Mutating a nanobody against ribosomal protein bL21

The target is the bacterial large ribosomal subunit protein bL21: MAKFAIIKTGGKQYIVTPGMKLKIEKITPPKEGGLINFGEILAVGDNEEAKIEFGKPFLNGRKVSAELVSEGRGKKVTITRFHSKTRYHKKKGHRQPFSEVLIKDIA

The starting nanobody, numbered sequentially along the chain, is: QWQLVESGGGLVQAGGSLRLSCTASGFTVRNFIMGWYRQTAGNEREWVAFILIDGQTVYADSVKGRFTISRDNAKNTVYLQMNSLKPEDTAVYYCAARDDRTGVLSWGQGTPVTVSS

Modelled complex:
């Protein structure tokens, strides 16, 4: 089954499939062992059937669930340094809070 | 007010290539989920490809690896590069834009593509 969803979370859009692991803008963790349920589902589709259903603006009758895998700050993102024999300027690292999730089900 | 105009359709031999264009007016394509659908006679439209606001793309399995959706924000235009064309790709191709606030799809008039063997 080639199902996918387009979700909106943290102001960003993501194409997700069951079993997919991804980093998203940090979310409030679910209470004790619960699943994350994404509330803003823009679309659900099927690559094999060439079908897609868009929400108006969101799909209220569909569910996209995920499991929280980890939380943290992102890895440092370094700006490409100019190579110089005399001095290497250290790049300012940006650490963005994130939640890493595993997509469980698209229903 | 909002318009989508497709162009670039025509007759092409199997194995050939064609590039469709969709120019928008009344809105900026960068801010919308944009896509392509196609329709054969007697059938409902099927989606072909979408490009998300941040540039992520998704394709129907029947075209994956052969078709590429892209966007030129300076020209307010979305493209569908169609390679390795097959007779079963024969259809009228429609550009679509999804209004993020309402979820309503806007359509162009369509551009016909015929792939002969």

All structures and binding changes described here are computed predictions, not experimental observations.

The first design carries G103Q in the nanobody's CDR3 and is predicted to bind much worse than the starting sequence. Gly103 lies lightly against the target loop formed by Gly55, Lys56 and Pro57. With glutamine there, the nanobody cannot be placed reliably on the target, so there are no new contacts to read. Perhaps the side chain has no room, or CDR3 needs a backbone conformation that glycine adopts more easily. The starting design remains the incumbent, the best so far and the one on which the next mutation is made.

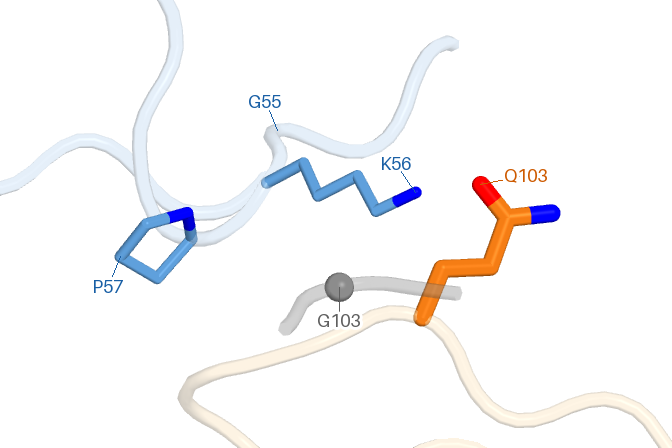
G103Q is shown with the old residue in gray, the new side chain in orange and target residues Gly55, Lys56 and Pro57 in blue. In every panel, a dashed line is a polar contact in that particular model; only those that persist from model to model count as bonds in the text.

With D100G, also in CDR3, predicted affinity decreases sharply. Asp100 forms a salt bridge with the target's Lys8, whereas the glycine variant has no dependable binding pose. The mutation removes a charge pair and probably loosens the loop as well, and either could account for the loss.

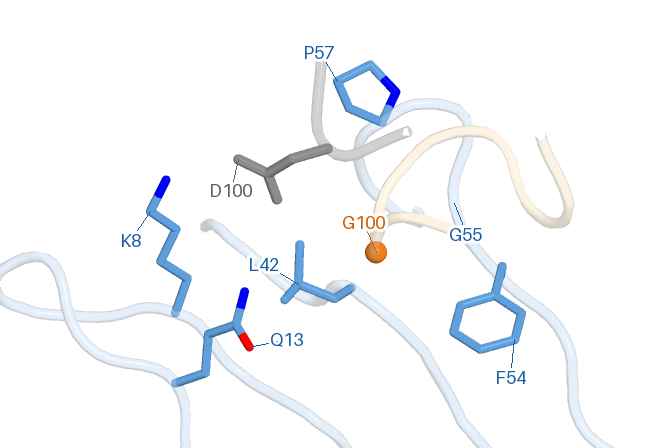
The D100G variant is laid onto the earlier pose, with target residues including Lys8, Gln13 and Leu42.

T102I, two residues further along, is expected to reduce affinity greatly. Thr102 only grazes the target's Gly55, Lys56 and Pro57, and isoleucine grazes just the latter two. The clearer changes are elsewhere in CDR3. The binder's Arg98 loses its hydrogen bond to the backbone of target Pro57, and its Leu105 leaves target Phe54, although its Asp100 gains contact with target Leu42. This suggests that position 102 matters through the way it seats the loop.

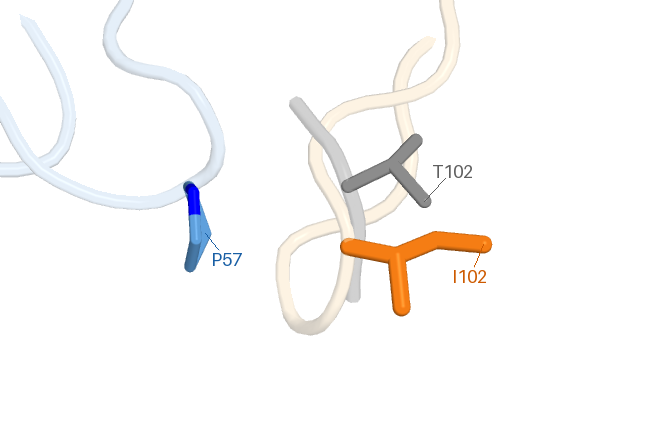
T102I is shown beside the target's Pro57.

In CDR2, Q56T makes predicted binding much weaker. Gln56 hydrogen bonds to the backbone of Gln13, in a target strand, while threonine only brushes the target's Ile15. Threonine is polar too, but it is probably too short to reach the same backbone partner.

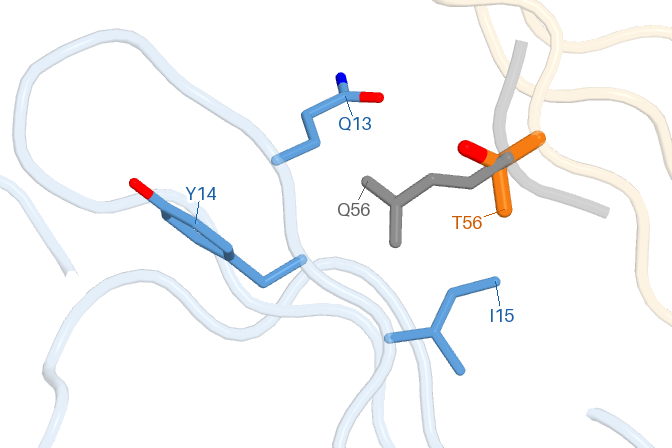
Q56T is shown with target residues Gln13, Tyr14 and Ile15.

The T102S design, back in CDR3, is predicted to bind worse than the incumbent. Serine keeps the hydroxyl of threonine and drops only a methyl group, yet the contacts shift just as they do with isoleucine. The faint touch on target Gly55 goes, binder Arg98 and Leu105 let go of target Pro57 and Phe54 respectively, and binder Asp100 meets target Leu42. Apparently neither a hydroxyl nor a branched side chain alone can stand in for threonine.

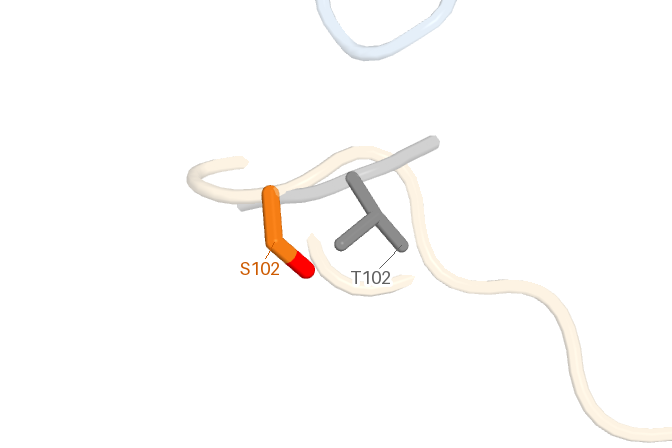
T102S is shown with no target residue near enough to draw.

Combining Q56T in CDR2 with R98A in CDR3 is expected to reduce affinity severely. In the incumbent, Gln56 bonds to the backbone of target Gln13, while Arg98 rests on the target's Leu42 and Phe54 and hydrogen bonds to the backbone of its Gly55 and Pro57. The double mutant yields no trustworthy pose. Alanine could hardly replace those arginine contacts, but Q56T is already very damaging alone, so the cost of R98A cannot be separated out.

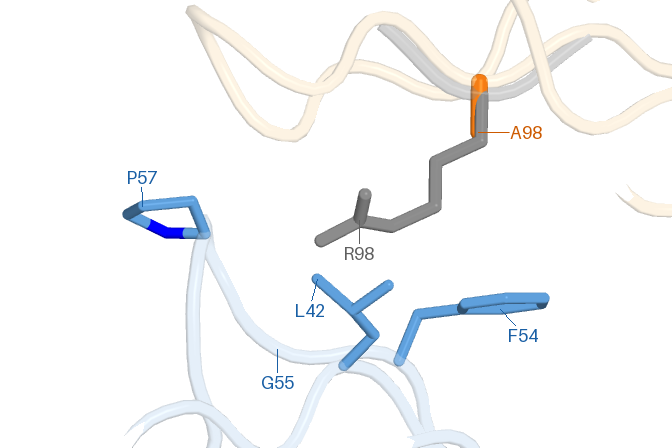
R98A is shown in the variant laid onto the earlier pose, with target residues Leu42, Phe54, Gly55 and Pro57.

When Q56W puts tryptophan into CDR2, predicted affinity decreases. The indole lies against the target's Tyr14 and Ile15, but the hydrogen bond to the target's Gln13 backbone is gone, and binder Leu105 loses contact with target Phe54. Since a smaller and a larger replacement both lose that bond and both fare worse, this strand seems to favor a well-placed amide over added nonpolar surface.

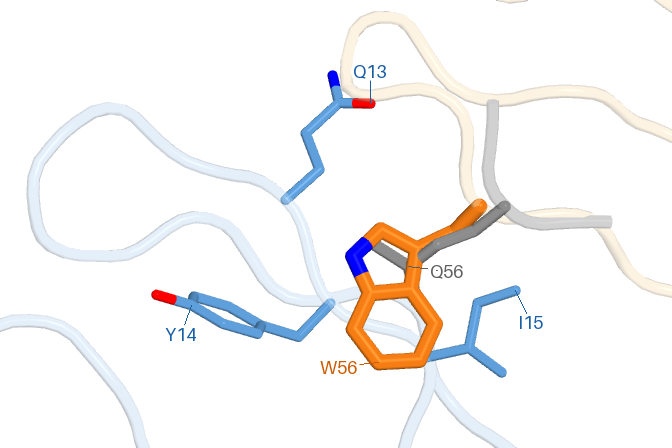
Q56W is shown alongside the target's Gln13, Tyr14 and Ile15.

T102Q in CDR3 gives weaker predicted binding. Glutamine skims the target's Lys56 and Pro57 but, unlike threonine, misses Gly55. Binder Leu105 again comes off target Phe54, and a new salt bridge between framework Glu44 and target Lys51 does not rescue the design. Nonpolar, small polar and longer polar replacements all fall short of threonine, which fits a role in shaping CDR3, although its own slight contacts do not explain the preference.

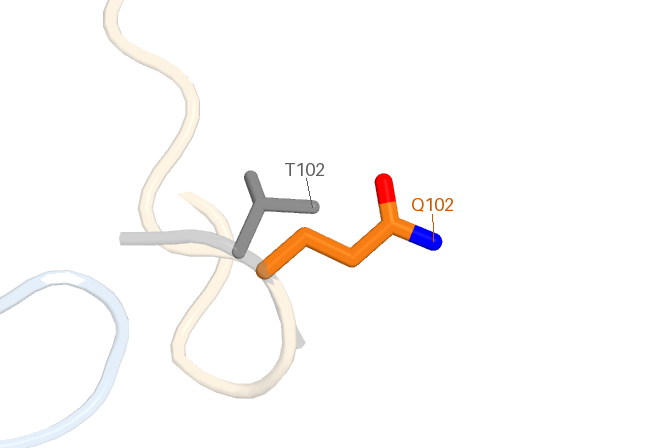
T102Q is shown without target residues, as none lies close enough.

The R98Y design, with tyrosine in CDR3, is predicted to bind better and becomes the incumbent. Tyrosine preserves what arginine does, lying on the target's Leu42 and Phe54 and hydrogen bonding to the backbone of Gly55 and Pro57, and it adds close contact with Gly55. An aromatic ring with a polar tip plausibly suits this hydrophobic patch, edged by exposed backbone, better than a flexible charged chain does.

The framework also engages more fully: Tyr37 meets target Ile52, Glu44 forms a salt bridge with target Lys51, and Trp47 bonds to the backbone of target Asp46. Binder Leu105 leaves target Phe54 here too, so that loss alone is unlikely to explain the earlier setbacks.

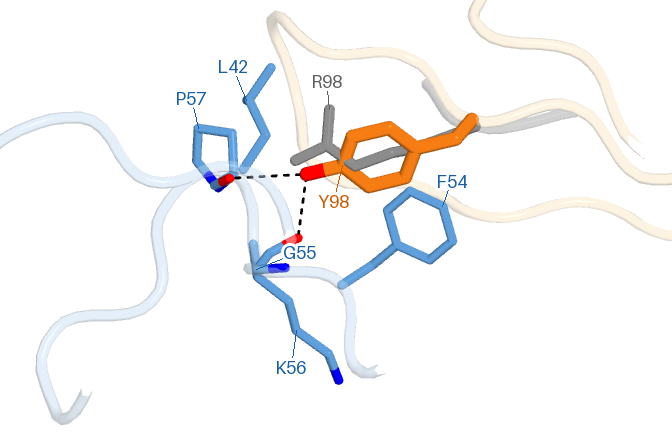
R98Y is shown among target residues Leu42, Phe54, Gly55, Lys56 and Pro57.

On the Tyr98 background, G103N in CDR3 makes predicted binding far weaker. Where glycine barely reaches the target loop, asparagine presses on Lys56 and Pro57 and hydrogen bonds to the Pro57 backbone. However, binder Tyr98 no longer sits snugly against target Gly55, and binder Trp47 loses its bond to target Asp46. Together with G103Q, this suggests that a side chain here disturbs the shape or seating of CDR3, even when it makes attractive contacts of its own.

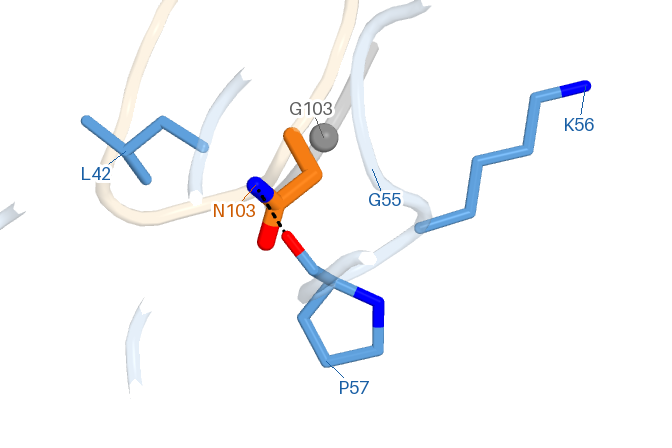
G103N is shown with the target's Leu42, Gly55, Lys56 and Pro57.

Two CDR2 mutations, L52M and Q56W, are together expected to reduce affinity substantially. Leu52 contacts the target's Ile6, Gln13 and Ile15, and methionine keeps only the isoleucines. Gln56, which in this incumbent bonds to the backbone of both Gln13 and Ile15, gives way to a tryptophan that simply leans on Ile15. Farther off, binder Glu44 loses its salt bridge, Trp47 its bond to target Asp46, and Tyr98 its close fit against target Gly55. Q56W probably contributes, given its earlier result, but the share due to L52M is unknown.

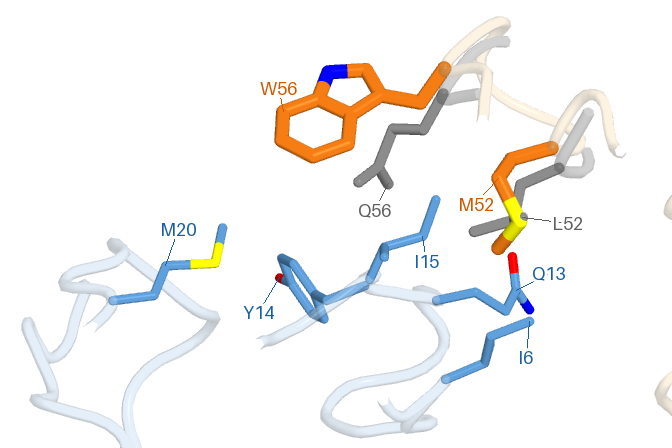
L52M and Q56W are shown with target residues Ile6, Gln13, Tyr14, Ile15 and Met20.

With I53E in CDR2, predicted affinity increases, and the mutation joins R98Y in the incumbent. Ile53 makes only glancing contact with the target's Gln13. Glutamate settles against that residue and hydrogen bonds to it through both backbone and side chain. The likely reason for the gain is that a carboxylate can accept a hydrogen bond from the glutamine amide, which a hydrocarbon side chain cannot do.

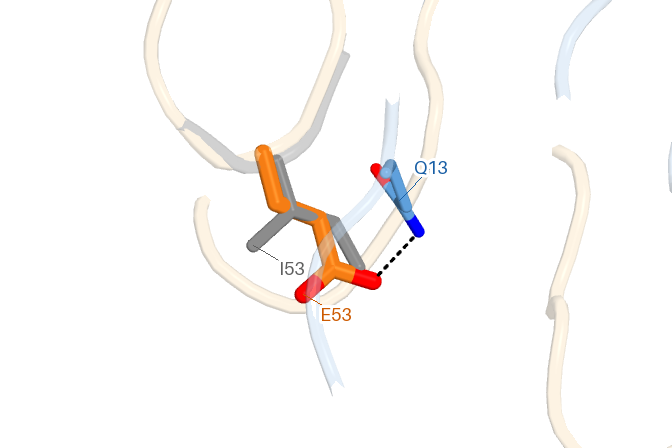
I53E is shown next to the target's Gln13.

D100F in CDR3 leaves predicted affinity about the same. Asp100 now contacts the target's Lys8 and Leu42, with a salt bridge to Lys8 and a hydrogen bond to Gln13. Phenylalanine gives up those polar interactions and rests on Gln13 and Leu42, while binder Ile33 and the Glu53 side chain lose their hold on Gln13. Burial of the ring may offset these losses. The salt bridge therefore looks replaceable, and D100G may have suffered from having no side chain at all. The incumbent keeps Asp100.

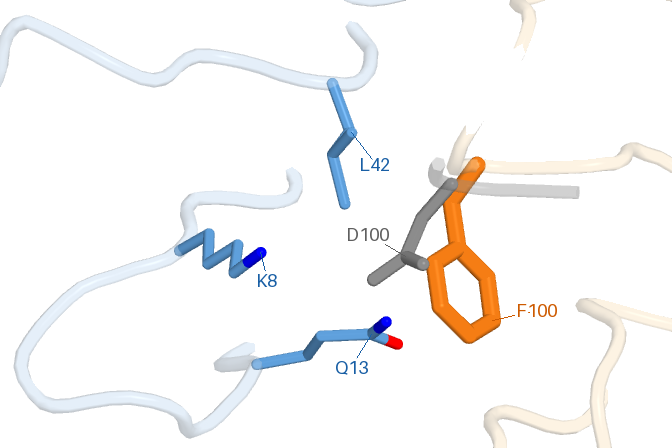
D100F is shown with target residues Lys8, Gln13 and Leu42.

The T28A design, altered in CDR1, is predicted to bind about as well as the incumbent. Neither threonine nor alanine makes a persistent contact with the target, consistent with a position outside the interface. The mutation is not carried forward.

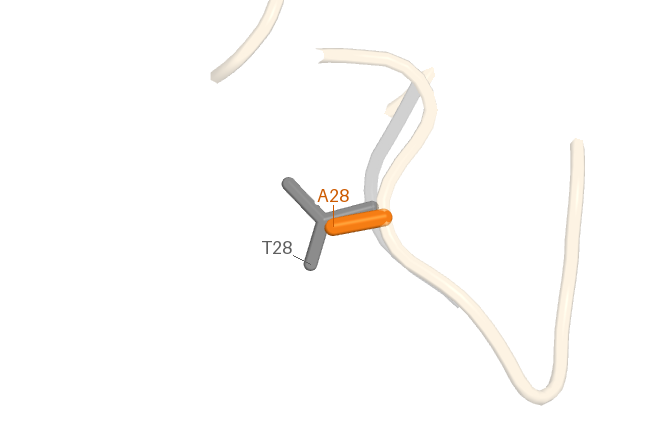
T28A is shown with no target residue within drawing range.

Predicted binding is much weaker with Y98L in CDR3. Tyrosine spans the target's Leu42 and Phe54 and bonds to the backbone of Gly55 and Pro57, whereas leucine retains only Phe54. Framework Trp47 also loses its contacts with target Asp46 and Asn47. Hydrophobicity alone appears insufficient at position 98, since arginine and tyrosine both offer a reach and a hydrogen-bonding tip that leucine lacks.

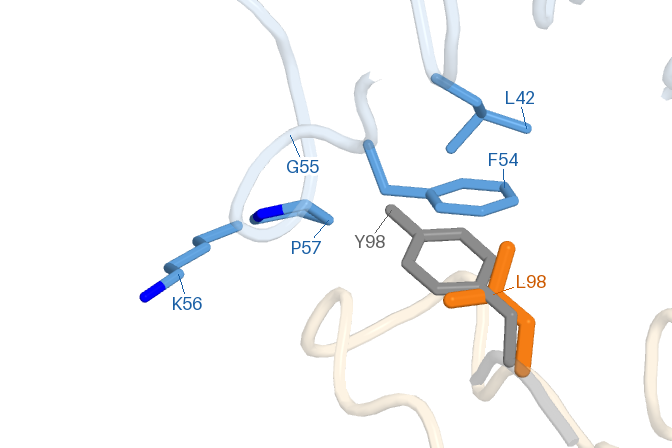
Y98L is shown with the target's Leu42, Phe54, Gly55, Lys56 and Pro57.

The CDR2 pair F50V and V58M is expected to enhance affinity, and both mutations enter the incumbent. Phe50 lies on the target's Ile52 and Phe54, while the smaller valine scarcely reaches Phe54. Met58 contacts the same target residues as Val58, namely Phe4 and Ile15. Around them, binder Ile33 gains contact with target Phe54, Gln56 with target Ile15, and Ala60 with target Ala50. Binder Trp47 gives up its contact with target Asn47 and its hydrogen bonds to the backbone of Asp46 and Lys51. Less bulk in one place and a longer, flexible side chain in another may let the surfaces settle together differently, but neither mutation is tested alone, so the credit belongs to the pair.

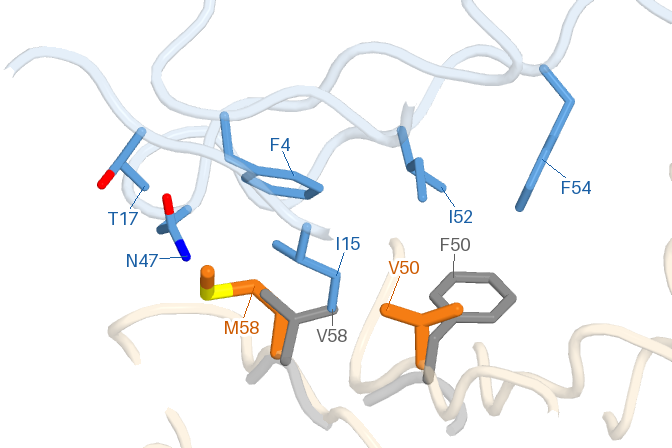
F50V and V58M are shown with target residues including Phe4, Ile15, Ile52 and Phe54.

The best design overall carries F50V, I53E, V58M and R98Y, has a confidently modelled interface, and is predicted to bind far better than the starting nanobody. Its sequence is: QWQLVESGGGLVQAGGSLRLSCTASGFTVRNFIMGWYRQTAGNEREWVAVILEDGQTMYADSVKGRFTISRDNAKNTVYLQMNSLKPEDTAVYYCAAYDDRTGVLSWGQGTPVTVSS

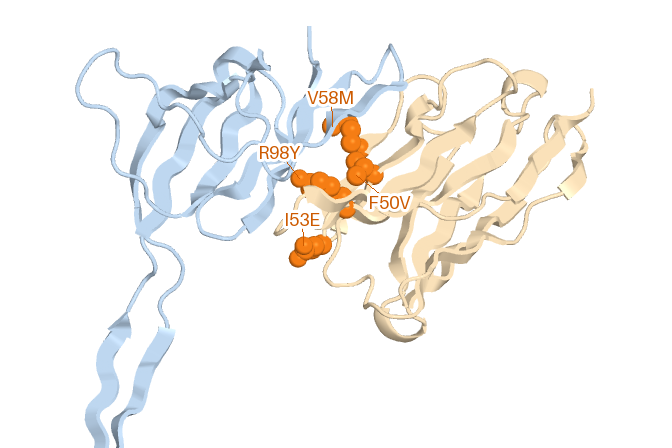
The whole final complex is shown with the target in pale blue, the binder in pale orange and the side chains changed by F50V, I53E, V58M and R98Y as orange spheres.

The predictions favor a binder that covers this target's hydrophobic strand residues while hydrogen bonding to the backbone beside them. In CDR3, position 98 does best with tyrosine, whose ring covers target Leu42 and Phe54 and whose polar tip suits the loop at Gly55 and Pro57. Position 100 accepts either aspartate, paired with target Lys8, or phenylalanine, resting on target Leu42 and Gln13.

In CDR2, the favored residues are glutamate at 53 for target Gln13 and glutamine at 56 for the backbone of Gln13 and Ile15. Nonpolar Leu52 and Met58 cover the target's Phe4, Ile6 and Ile15, with Met58 favored in company with the small Val50. The framework carries part of the interface too, although no mutation tests it: Tyr37 and Trp47 meet target Ile52, Trp47 also covers target Phe4, Ala50 and Lys51, and Asp61 holds the target loop at Asn47 and Glu48.

The predictions argue against adding a side chain at binder Gly103, replacing Thr102, stripping position 100 to glycine, or trading the hydrogen bonds at 56 and 98 for nonpolar contact alone. Residues that hardly touch the target can still matter, and a new contact seems to help only when the rest of the interface stays well seated.